A helical surface that mixes positive and negative side chains with a few nonpolar ones poses a chemical problem: a binder must displace water from it while giving any buried charges suitable partners. Here the surface belonged to a transcription regulator from Bacillota, possibly a single domain of it, and the binder was a nanobody.

Target sequence: MGMEYFGDKLRALRMEKKLTQNDLAARLGIVGASVSSYEKNKQYPSVEVLIQLCQTFDVSADYLLGLSDDKNFNTSTLTEEQLQIVLRLINEFEQSNVLKER

Starting nanobody: QVQLVESGGGLVQAGGSLRLSCAASGRIPSTAYFGWFRQAPGKEREFVAVVNWSTGRADYAHSVKGRFTISRDNAKNTVYLQMNSLKPEDTAVYYCAVDSDGTDFEVDGYWGQGTQVTVSS

This is the structural model for those sequences.
Amino acid sequence: MGMEYFGDKLRALRMEKKLTQNDLAARLGIVGASVSSYEKNKQYPSVEVLIQLCQTFDVSADYLLGLSDDKNFNTSTLTEEQLQIVLRLINEFEQSNVLKER
Amino acid sequence: QVQLVESGGGLVQAGGSLRLSCAASGRIPSTAYFGWFRQAPGKEREFVAVVNWSTGRADYAHSVKGRFTISRDNAKNTVYLQMNSLKPEDTAVYYCAVDSDGTDFEVDGYWGQGTQVTVSS
């Protein structure tokens, strides 16, 4: 499941819009260090920030979360509750994968 | 300091193909990213493609996805851009760039001198 590429996808989208990490952080109302953490897969954004990223880059949450390779597939029609379920599922899979590597 | 030399540019008919090369000299840290950018006359330089030096993962601007492929050869310190199905709007000077941490190529990157690609209709 494709969260391992979240940071690379975010970086590419940011570069295509000609934004620095600080420029993107300003648009999101966060600090540049948070954007750097997202792009290095050290931290994942909150649901609120994820929605802002989808809006900023006109891409689906499915694309950013690795549920689809198609940028035009859009989860903007999901309720917040439905999106929380998707994010929780991804987190559960990542936790399971970490335990297997131990 | 890293020095980058692009090659492979030229004149090609629409629908044709070109392969650009970017030879790097100097030490390339494992955290580095290489990118291809392009600048058409009278326009700002724009992102085309990026590759993670250590993993080979690539990402593309939407305007070139499916037509262009970036790749790297660690043994040769070389990055490539295979450009297929070329269109007149792909006409530009193409630049190779490297950034040690892959943060902001425009701020912290090292750039080549560029190679001209001209696509005639």
């Amino acid at each position: 499941m494709g969260m391992e590429y979240f940071g690379d996808k975010l970086r590419a989208l940011r570069m295509e819009k000609k934004l620095t990490q600080n420029d993107l952080a300003a648009r999101l109302g966060i600090v540049g260090a948070s954007v750097s953490s997202y792009e290095k897969n050290k931290q994942y954004p909150s649901v609120e920030v994820l929605i802002q990223l989808c809006q900023t880059f006109d891409v689906s949450a499915d694309y950013l979360l690795g549920l689809s390779d198609d940028k035009n597939f859009n989860t903007s029609t999901l309720t917040e509750e439905q999106l929380q379920i998707v994010l929780r599922l991804i987190n559960e899979f990542e936790q399971s994968n970490v335990l297997k590597e131990r | 300091q890293v020095q980058l030399v692009e090659s492979g540019g030229g004149l090609v008919q629409a629908g044709g193909s070109l392969r650009l090369s970017c030879a790097a000299s100097g030490r390339i840290p494992s955290t580095a990213y290489f990118g291809w950018f392009r600048q058409a006359p009278g326009k700002e330089r724009e992102f085309v493609a990026v590759v993670n030096w250590s993993t080979g993962r690539a990402d593309y601007a939407h305007s070139v996805k499916g037509r262009f492929t970036i790749s790297r050869d660690n043994a040769k310190n070389t990055v490539y851009l295979q450009m297929n199905s070329l269109k007149p709007e792909d006409t530009a000077v193409y630049y190779c760039a490297v950034d040690s941490d892959g943060t902001d190529f425009e701020v912290d990157g090292y750039w080549g001198q560029g190679t001209q690609v001209t696509v005639s209709s």

All structures and binding effects described here were predicted by computation, and none was measured. Numbering is sequential along each chain and follows no antibody scheme. Substitutions were made in the nanobody, always on the best design so far, called the template.

## Design 1: R57F and D59W

In CDR2, Arg57 lay against target Tyr5 and formed a salt bridge with Asp8, while Asp59 touched target Ala12 and sat near the like-charged Asp8. R57F with D59W was expected to enhance affinity, and the design became the template. Phe57 covered target Tyr5, Asp8 and Lys9, and Trp59 covered Arg11, Ala12 and Met15. Binder Asn52 gained a hydrogen bond to Asp8. Broader packing and relief of charge repulsion probably outweighed the lost salt bridge, although neither substitution was tested alone.

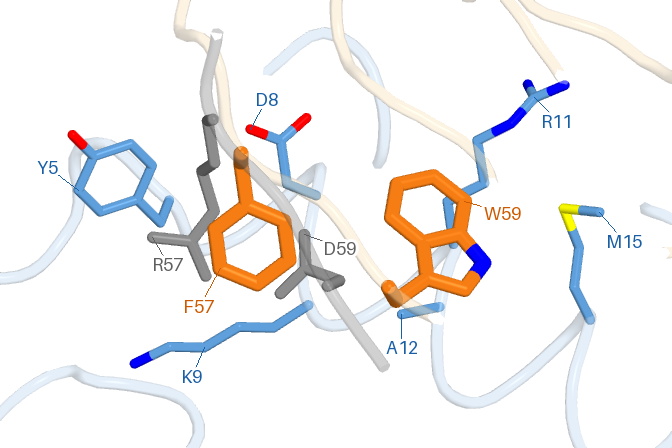
R57F and D59W (old side chains gray, new orange) beside target Tyr5, Asp8, Arg11 and Met15 (blue). Each close-up shows one of several predicted models, with close polar atoms joined by dashes; the text goes by what most predictions agree on, which may be fewer bonds.

## Design 2: F57Y and W59P

F57Y and W59P altered the rings lying over target Tyr5 and Met15, respectively. The design scored below the template. Tyr57 kept its predecessor's partners, but Pro59 reached only target Ala12, and binder Thr55 lost contact with Tyr5 and Asp8. Reduced packing at position 59 was a plausible cause.

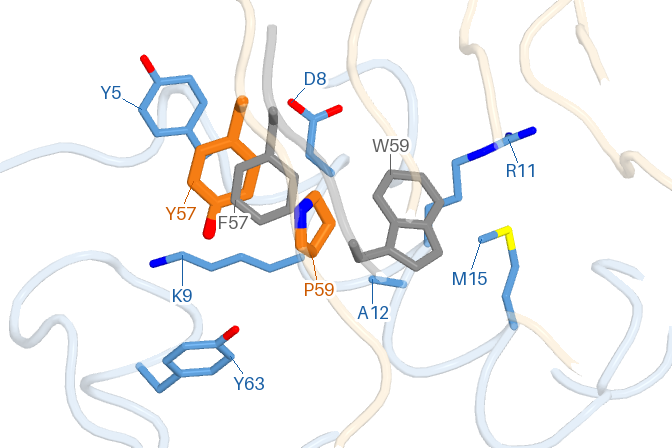
F57Y and W59P beside target Tyr5, Asp8, Ala12 and Met15.

## Design 3: F57L and D99Q

F57L replaced the ring on target Tyr5, Asp8 and Lys9, and D99Q neutralized a CDR3 aspartate paired with target Arg11. By the model, binding was far less likely. No reliable pose emerged, so the roles of the ring and the charge remained unresolved.

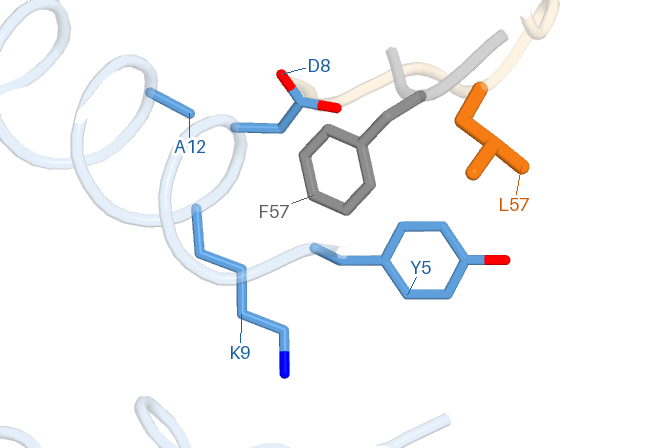
F57L near target Tyr5, Asp8 and Lys9.

## Design 4: F57L and D104G

F57L was next combined with D104G in CDR3, where Asp104 paired with target Arg14 and touched Thr20. These substitutions were expected to reduce affinity greatly, and the binder could not be placed confidently. Glycine cannot form the salt bridge, but Leu57, shared with design 3, might also have been responsible.

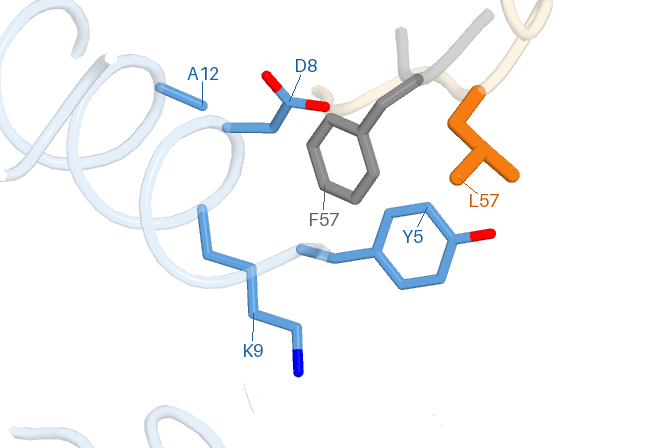
F57L with target Tyr5, Asp8, Lys9 and Ala12.

## Design 5: D104E

D104E lengthened the acidic side chain beside target Arg14 and Thr20. The design scored about level with the template and was not adopted. Glu104 kept both contacts, touched target Gln21 and hydrogen-bonded to its backbone. Charge apparently mattered more here than exact length.

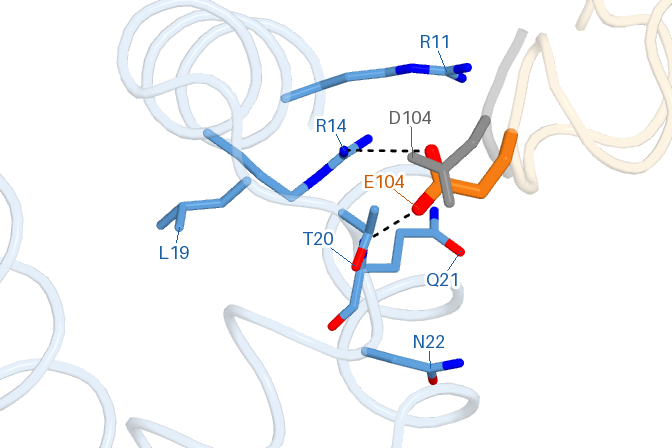
D104E beside target Arg14, Thr20 and Gln21.

## Design 6: N52R and G102P

N52R replaced a CDR2 hydrogen-bond partner of target Asp8, and G102P a CDR3 glycine whose backbone bonded to target Arg11 and Gln21. The design scored far below the template and had no dependable pose. Arginine may have been too bulky, or proline, which is rigid and lacks a backbone NH, may have distorted the loop.

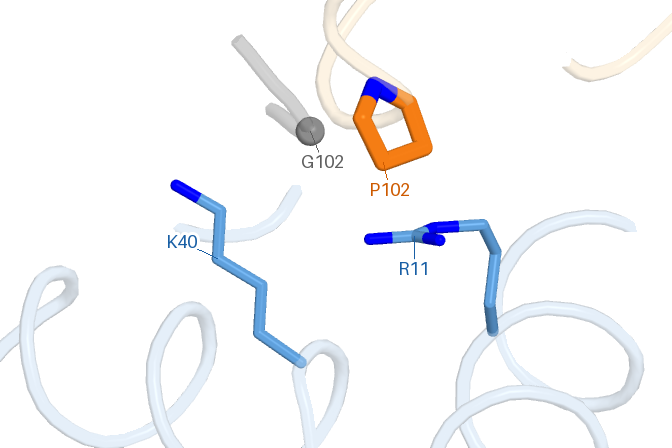
G102P near target Arg11 and Lys40.

## Design 7: Y33R and W59D

Tyr33 in CDR1 hydrogen-bonded to target Asp8 and rested against Arg11, which binder Trp59 also touched. With Y33R and W59D, the nanobody was far less likely to bind, by the model. Its placement was uncertain, but both substitutions could have brought like charges together: Arg33 near target Arg11, and Asp59 near target Asp8.

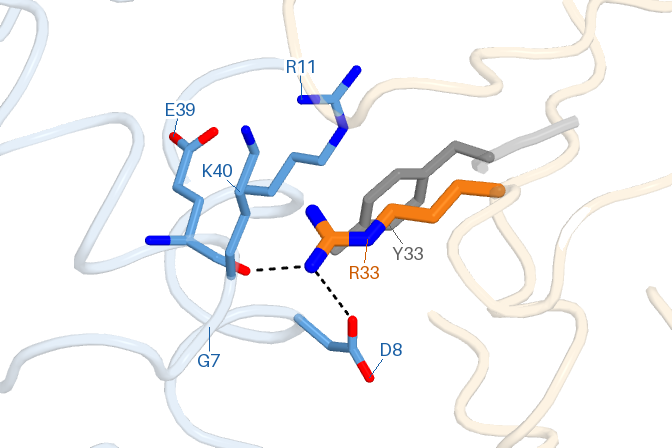
Y33R near target Asp8, Arg11 and Glu39.

## Design 8: Y33M and D101N

Y33M replaced the same tyrosine, while D101N changed a CDR3 residue whose backbone bonded to target Lys40. Reduced affinity was expected. Asn101 preserved that bond, whereas Met33 stayed against target Arg11 but lost the hydrogen bond to Asp8. The missing tyrosine hydroxyl was therefore the likelier explanation.

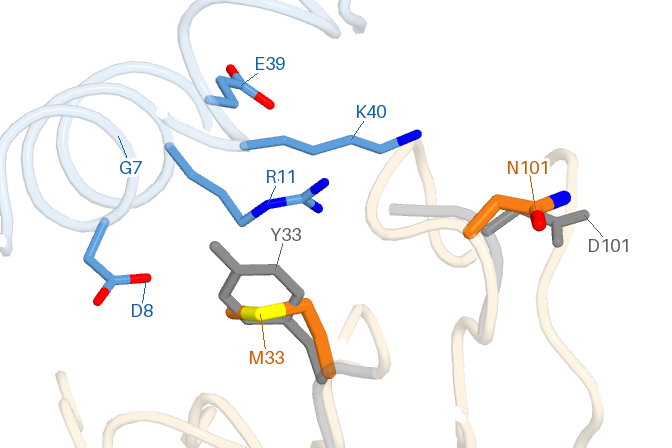
Y33M and D101N beside target Asp8, Arg11 and Lys40.

## Design 9: W59R

W59R exchanged the indole covering target Arg11, Ala12 and Met15 for a flexible cation. This substitution alone put the design far below the template. No trustworthy pose was obtained, but arginine plausibly covered the nonpolar patch poorly and repelled target Arg11.

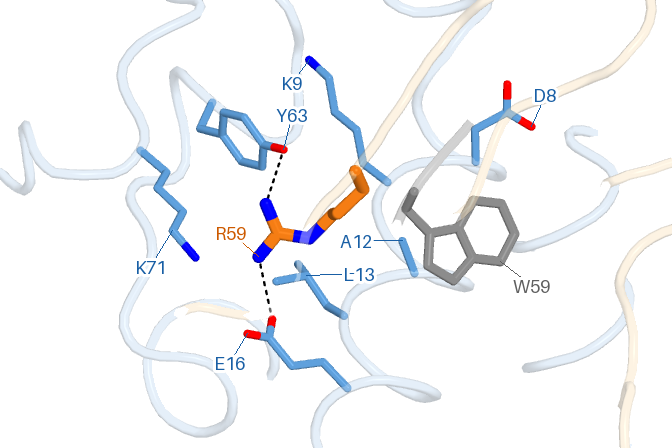
W59R near target Asp8, Ala12 and Glu16.

## Design 10: Y33L and F57S

Y33L and F57S removed two aromatic side chains that contacted target Asp8. A large reduction in affinity was expected, and the interface could not be modelled with confidence. Leucine offers no side-chain hydrogen bond and serine little packing surface, so either could have contributed.

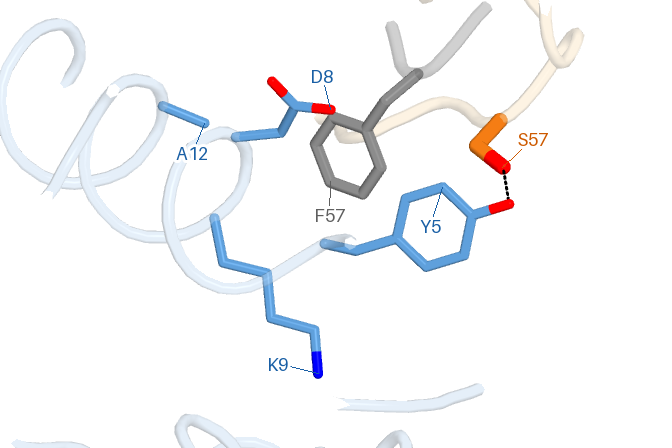
F57S near target Tyr5, Asp8 and Lys9.

## Design 11: F57N and W59D

F57N and W59D put small polar residues in place of the rings spanning the target helix from Tyr5 to Met15. The model rated binding far less likely and gave no firm pose. Lost packing and renewed repulsion from target Asp8 were possible reasons.

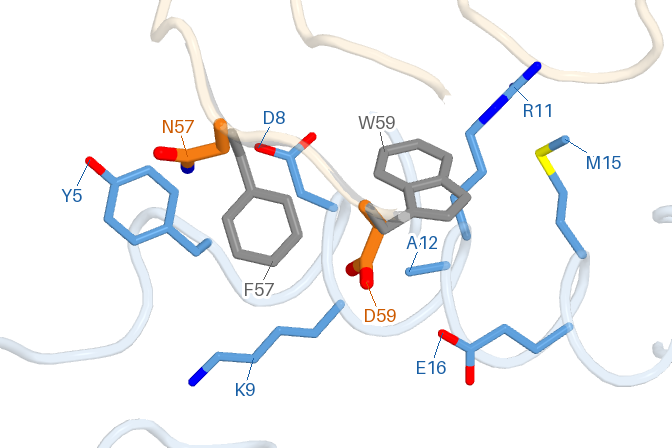
F57N and W59D, laid onto the template's pose, beside target Tyr5, Asp8, Ala12 and Met15.

## Design 12: T31D and D101A

T31D changed a CDR1 threonine with no steady target contact, and D101A the residue whose backbone bonded to target Lys40. The design scored above the template and replaced it. Asp31 engaged Lys40 through packing, a backbone hydrogen bond and a salt bridge, while Ala101 made no lasting contact. The backbone of binder Gly102 traded target Arg11 for Ser36. The new charge pair probably helped, although the substitutions were not separated.

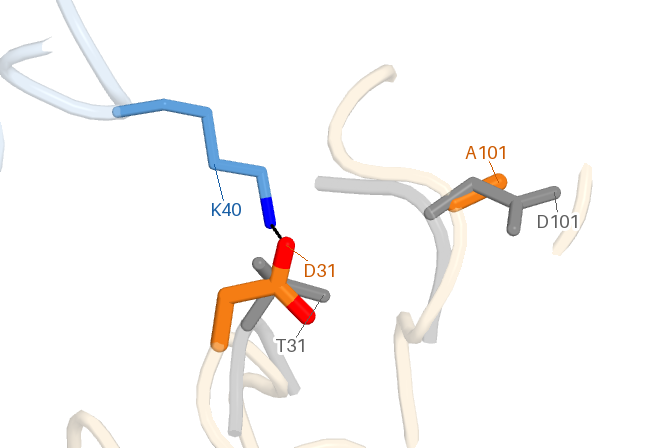
T31D and D101A beside target Lys40.

## Design 13: Y33Q and G102Y

Tyr33 now bonded to target Asp8 and the Glu39 backbone, and the backbone of binder Gly102 to target Gln21 and Ser36. Together, Y33Q and G102Y were expected to reduce affinity sharply. Gln33 bonded to target Arg11 but lost both earlier bonds, and Tyr102 kept Gln21 and touched Lys40 but lost Ser36. The new contacts apparently did not compensate.

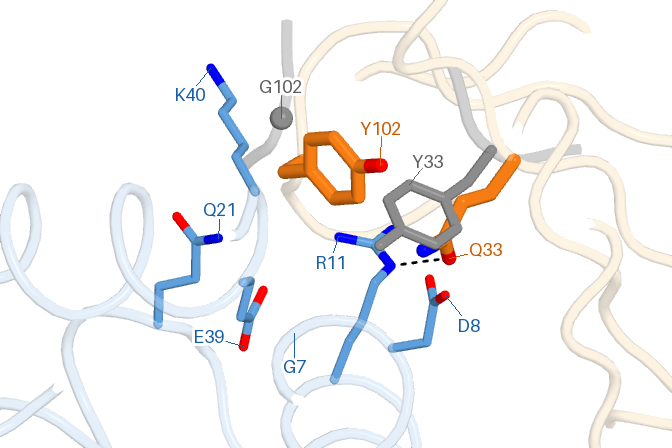
Y33Q and G102Y among target Asp8, Arg11, Gln21 and Lys40.

## Design 14: F57G and D99S

F57G deleted the side chain over target Tyr5, Asp8 and Lys9, and D99S removed the carboxylate paired with target Arg11. The design scored far below the template, with no credible pose. As in design 3, lost packing, lost charge pairing or both could have been responsible.

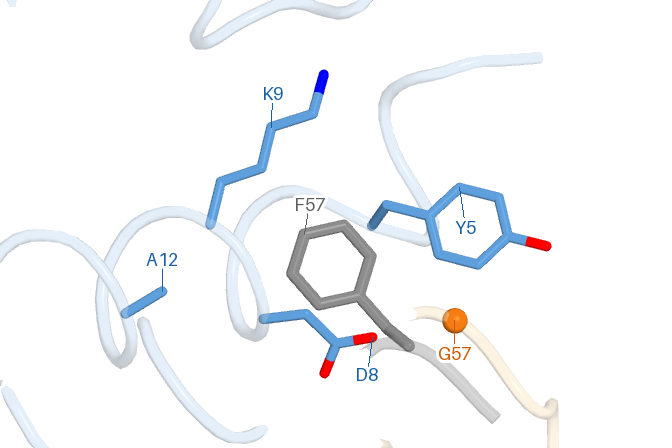
F57G near target Tyr5, Asp8 and Lys9.

## Design 15: N52Q

N52Q added one methylene to the side chain hydrogen-bonded to target Asp8. Binding became less likely, by the model. Gln52 still touched Asp8 but no longer bonded to it, suggesting that the amide needed asparagine's shorter reach.

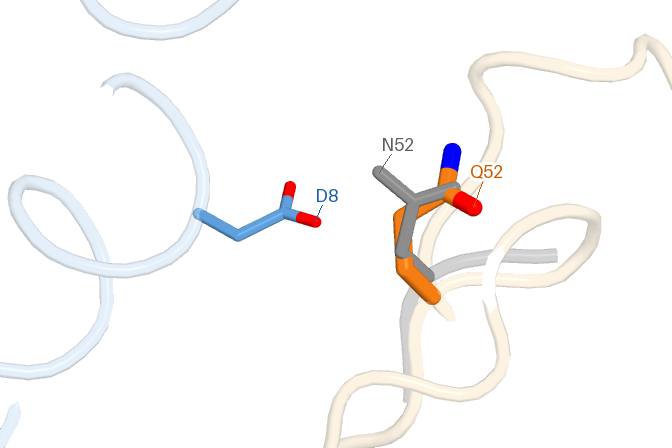
N52Q beside target Asp8.

## Design 16: D104P

D104P replaced the aspartate that engaged target Arg14, Thr20 and the Gln21 backbone. Predicted affinity fell steeply. Pro104 retained only the Thr20 contact, and elsewhere binder Asp31 lost its salt bridge and Gly102 its bond to target Ser36. Because glutamate had been tolerated, the missing charge was a likely cause, perhaps compounded by proline's backbone constraint.

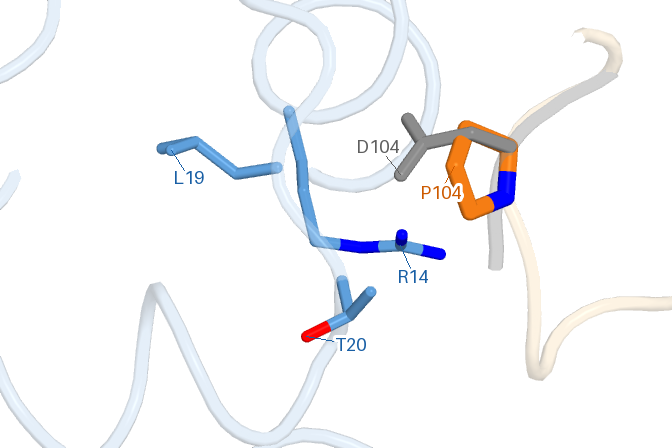
D104P, with the old binder laid onto the new pose, beside target Arg14, Leu19 and Thr20.

## Design 17: T103Q

T103Q changed a CDR3 threonine whose backbone bonded to target Arg11 and Gln21. The substitution was expected to enhance affinity and was kept. Gln103 retained only the bond to Arg11, while the backbone of binder Ser100 gained one to target Lys40 and binder Asp104 settled against Gln21. The glutamine side chain showed no contact explaining the gain, which may have come from a shift in the loop.

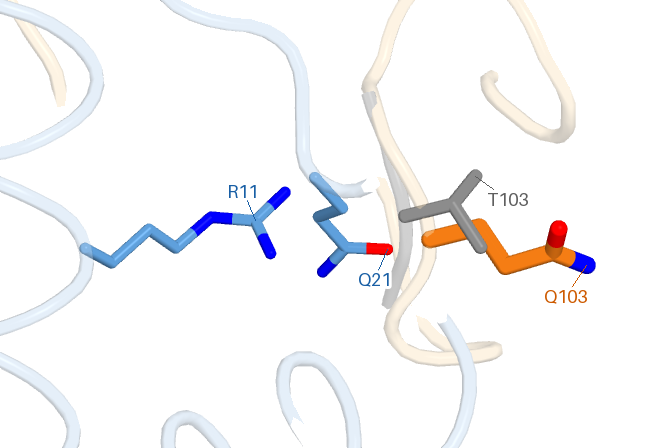
T103Q beside target Arg11 and Gln21.

## What the predictions favored

Design 17 was the best overall, carrying T31D, R57F, D59W, D101A and T103Q. It scored far above the starting nanobody, and its interface was predicted with moderate confidence.

Final nanobody: QVQLVESGGGLVQAGGSLRLSCAASGRIPSDAYFGWFRQAPGKEREFVAVVNWSTGFAWYAHSVKGRFTISRDNAKNTVYLQMNSLKPEDTAVYYCAVDSAGQDFEVDGYWGQGTQVTVSS

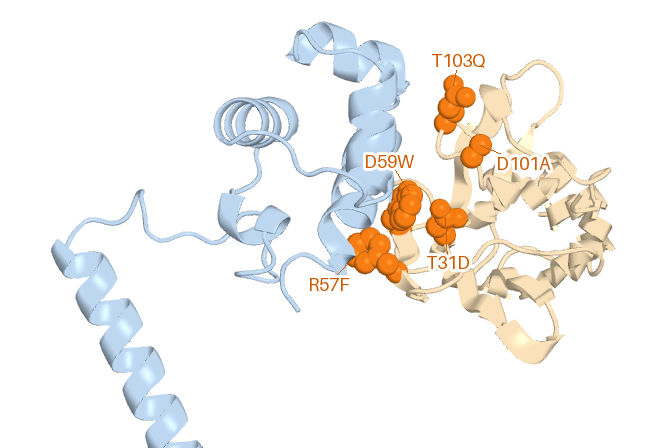
The final complex, with the target pale blue, the binder pale orange and the substituted side chains as orange spheres.

The predictions favored aromatic side chains at binder positions 57 and 59, laid along the target helix from Tyr5 to Met15, with binder Phe47, Val50 and Phe105 also surrounding Met15. Target Asp8 was best served by neutral hydrogen-bond donors: binder Tyr33, Asn52 and Thr55. Acidic residues at binder positions 31, 99 and 104 matched target Lys40, Arg11 and Arg14, respectively, and position 104 accepted either aspartate or glutamate. CDR3 added backbone hydrogen bonds, with glycine retained at 102 and glutamine preferred to threonine at 103.

Single substitutions argued against arginine at 59, proline at 104 and glutamine at 52. Paired substitutions suggested, less directly, that a binder should avoid giving up the rings at 33 and 57, the charge at 99 or the glycine at 102.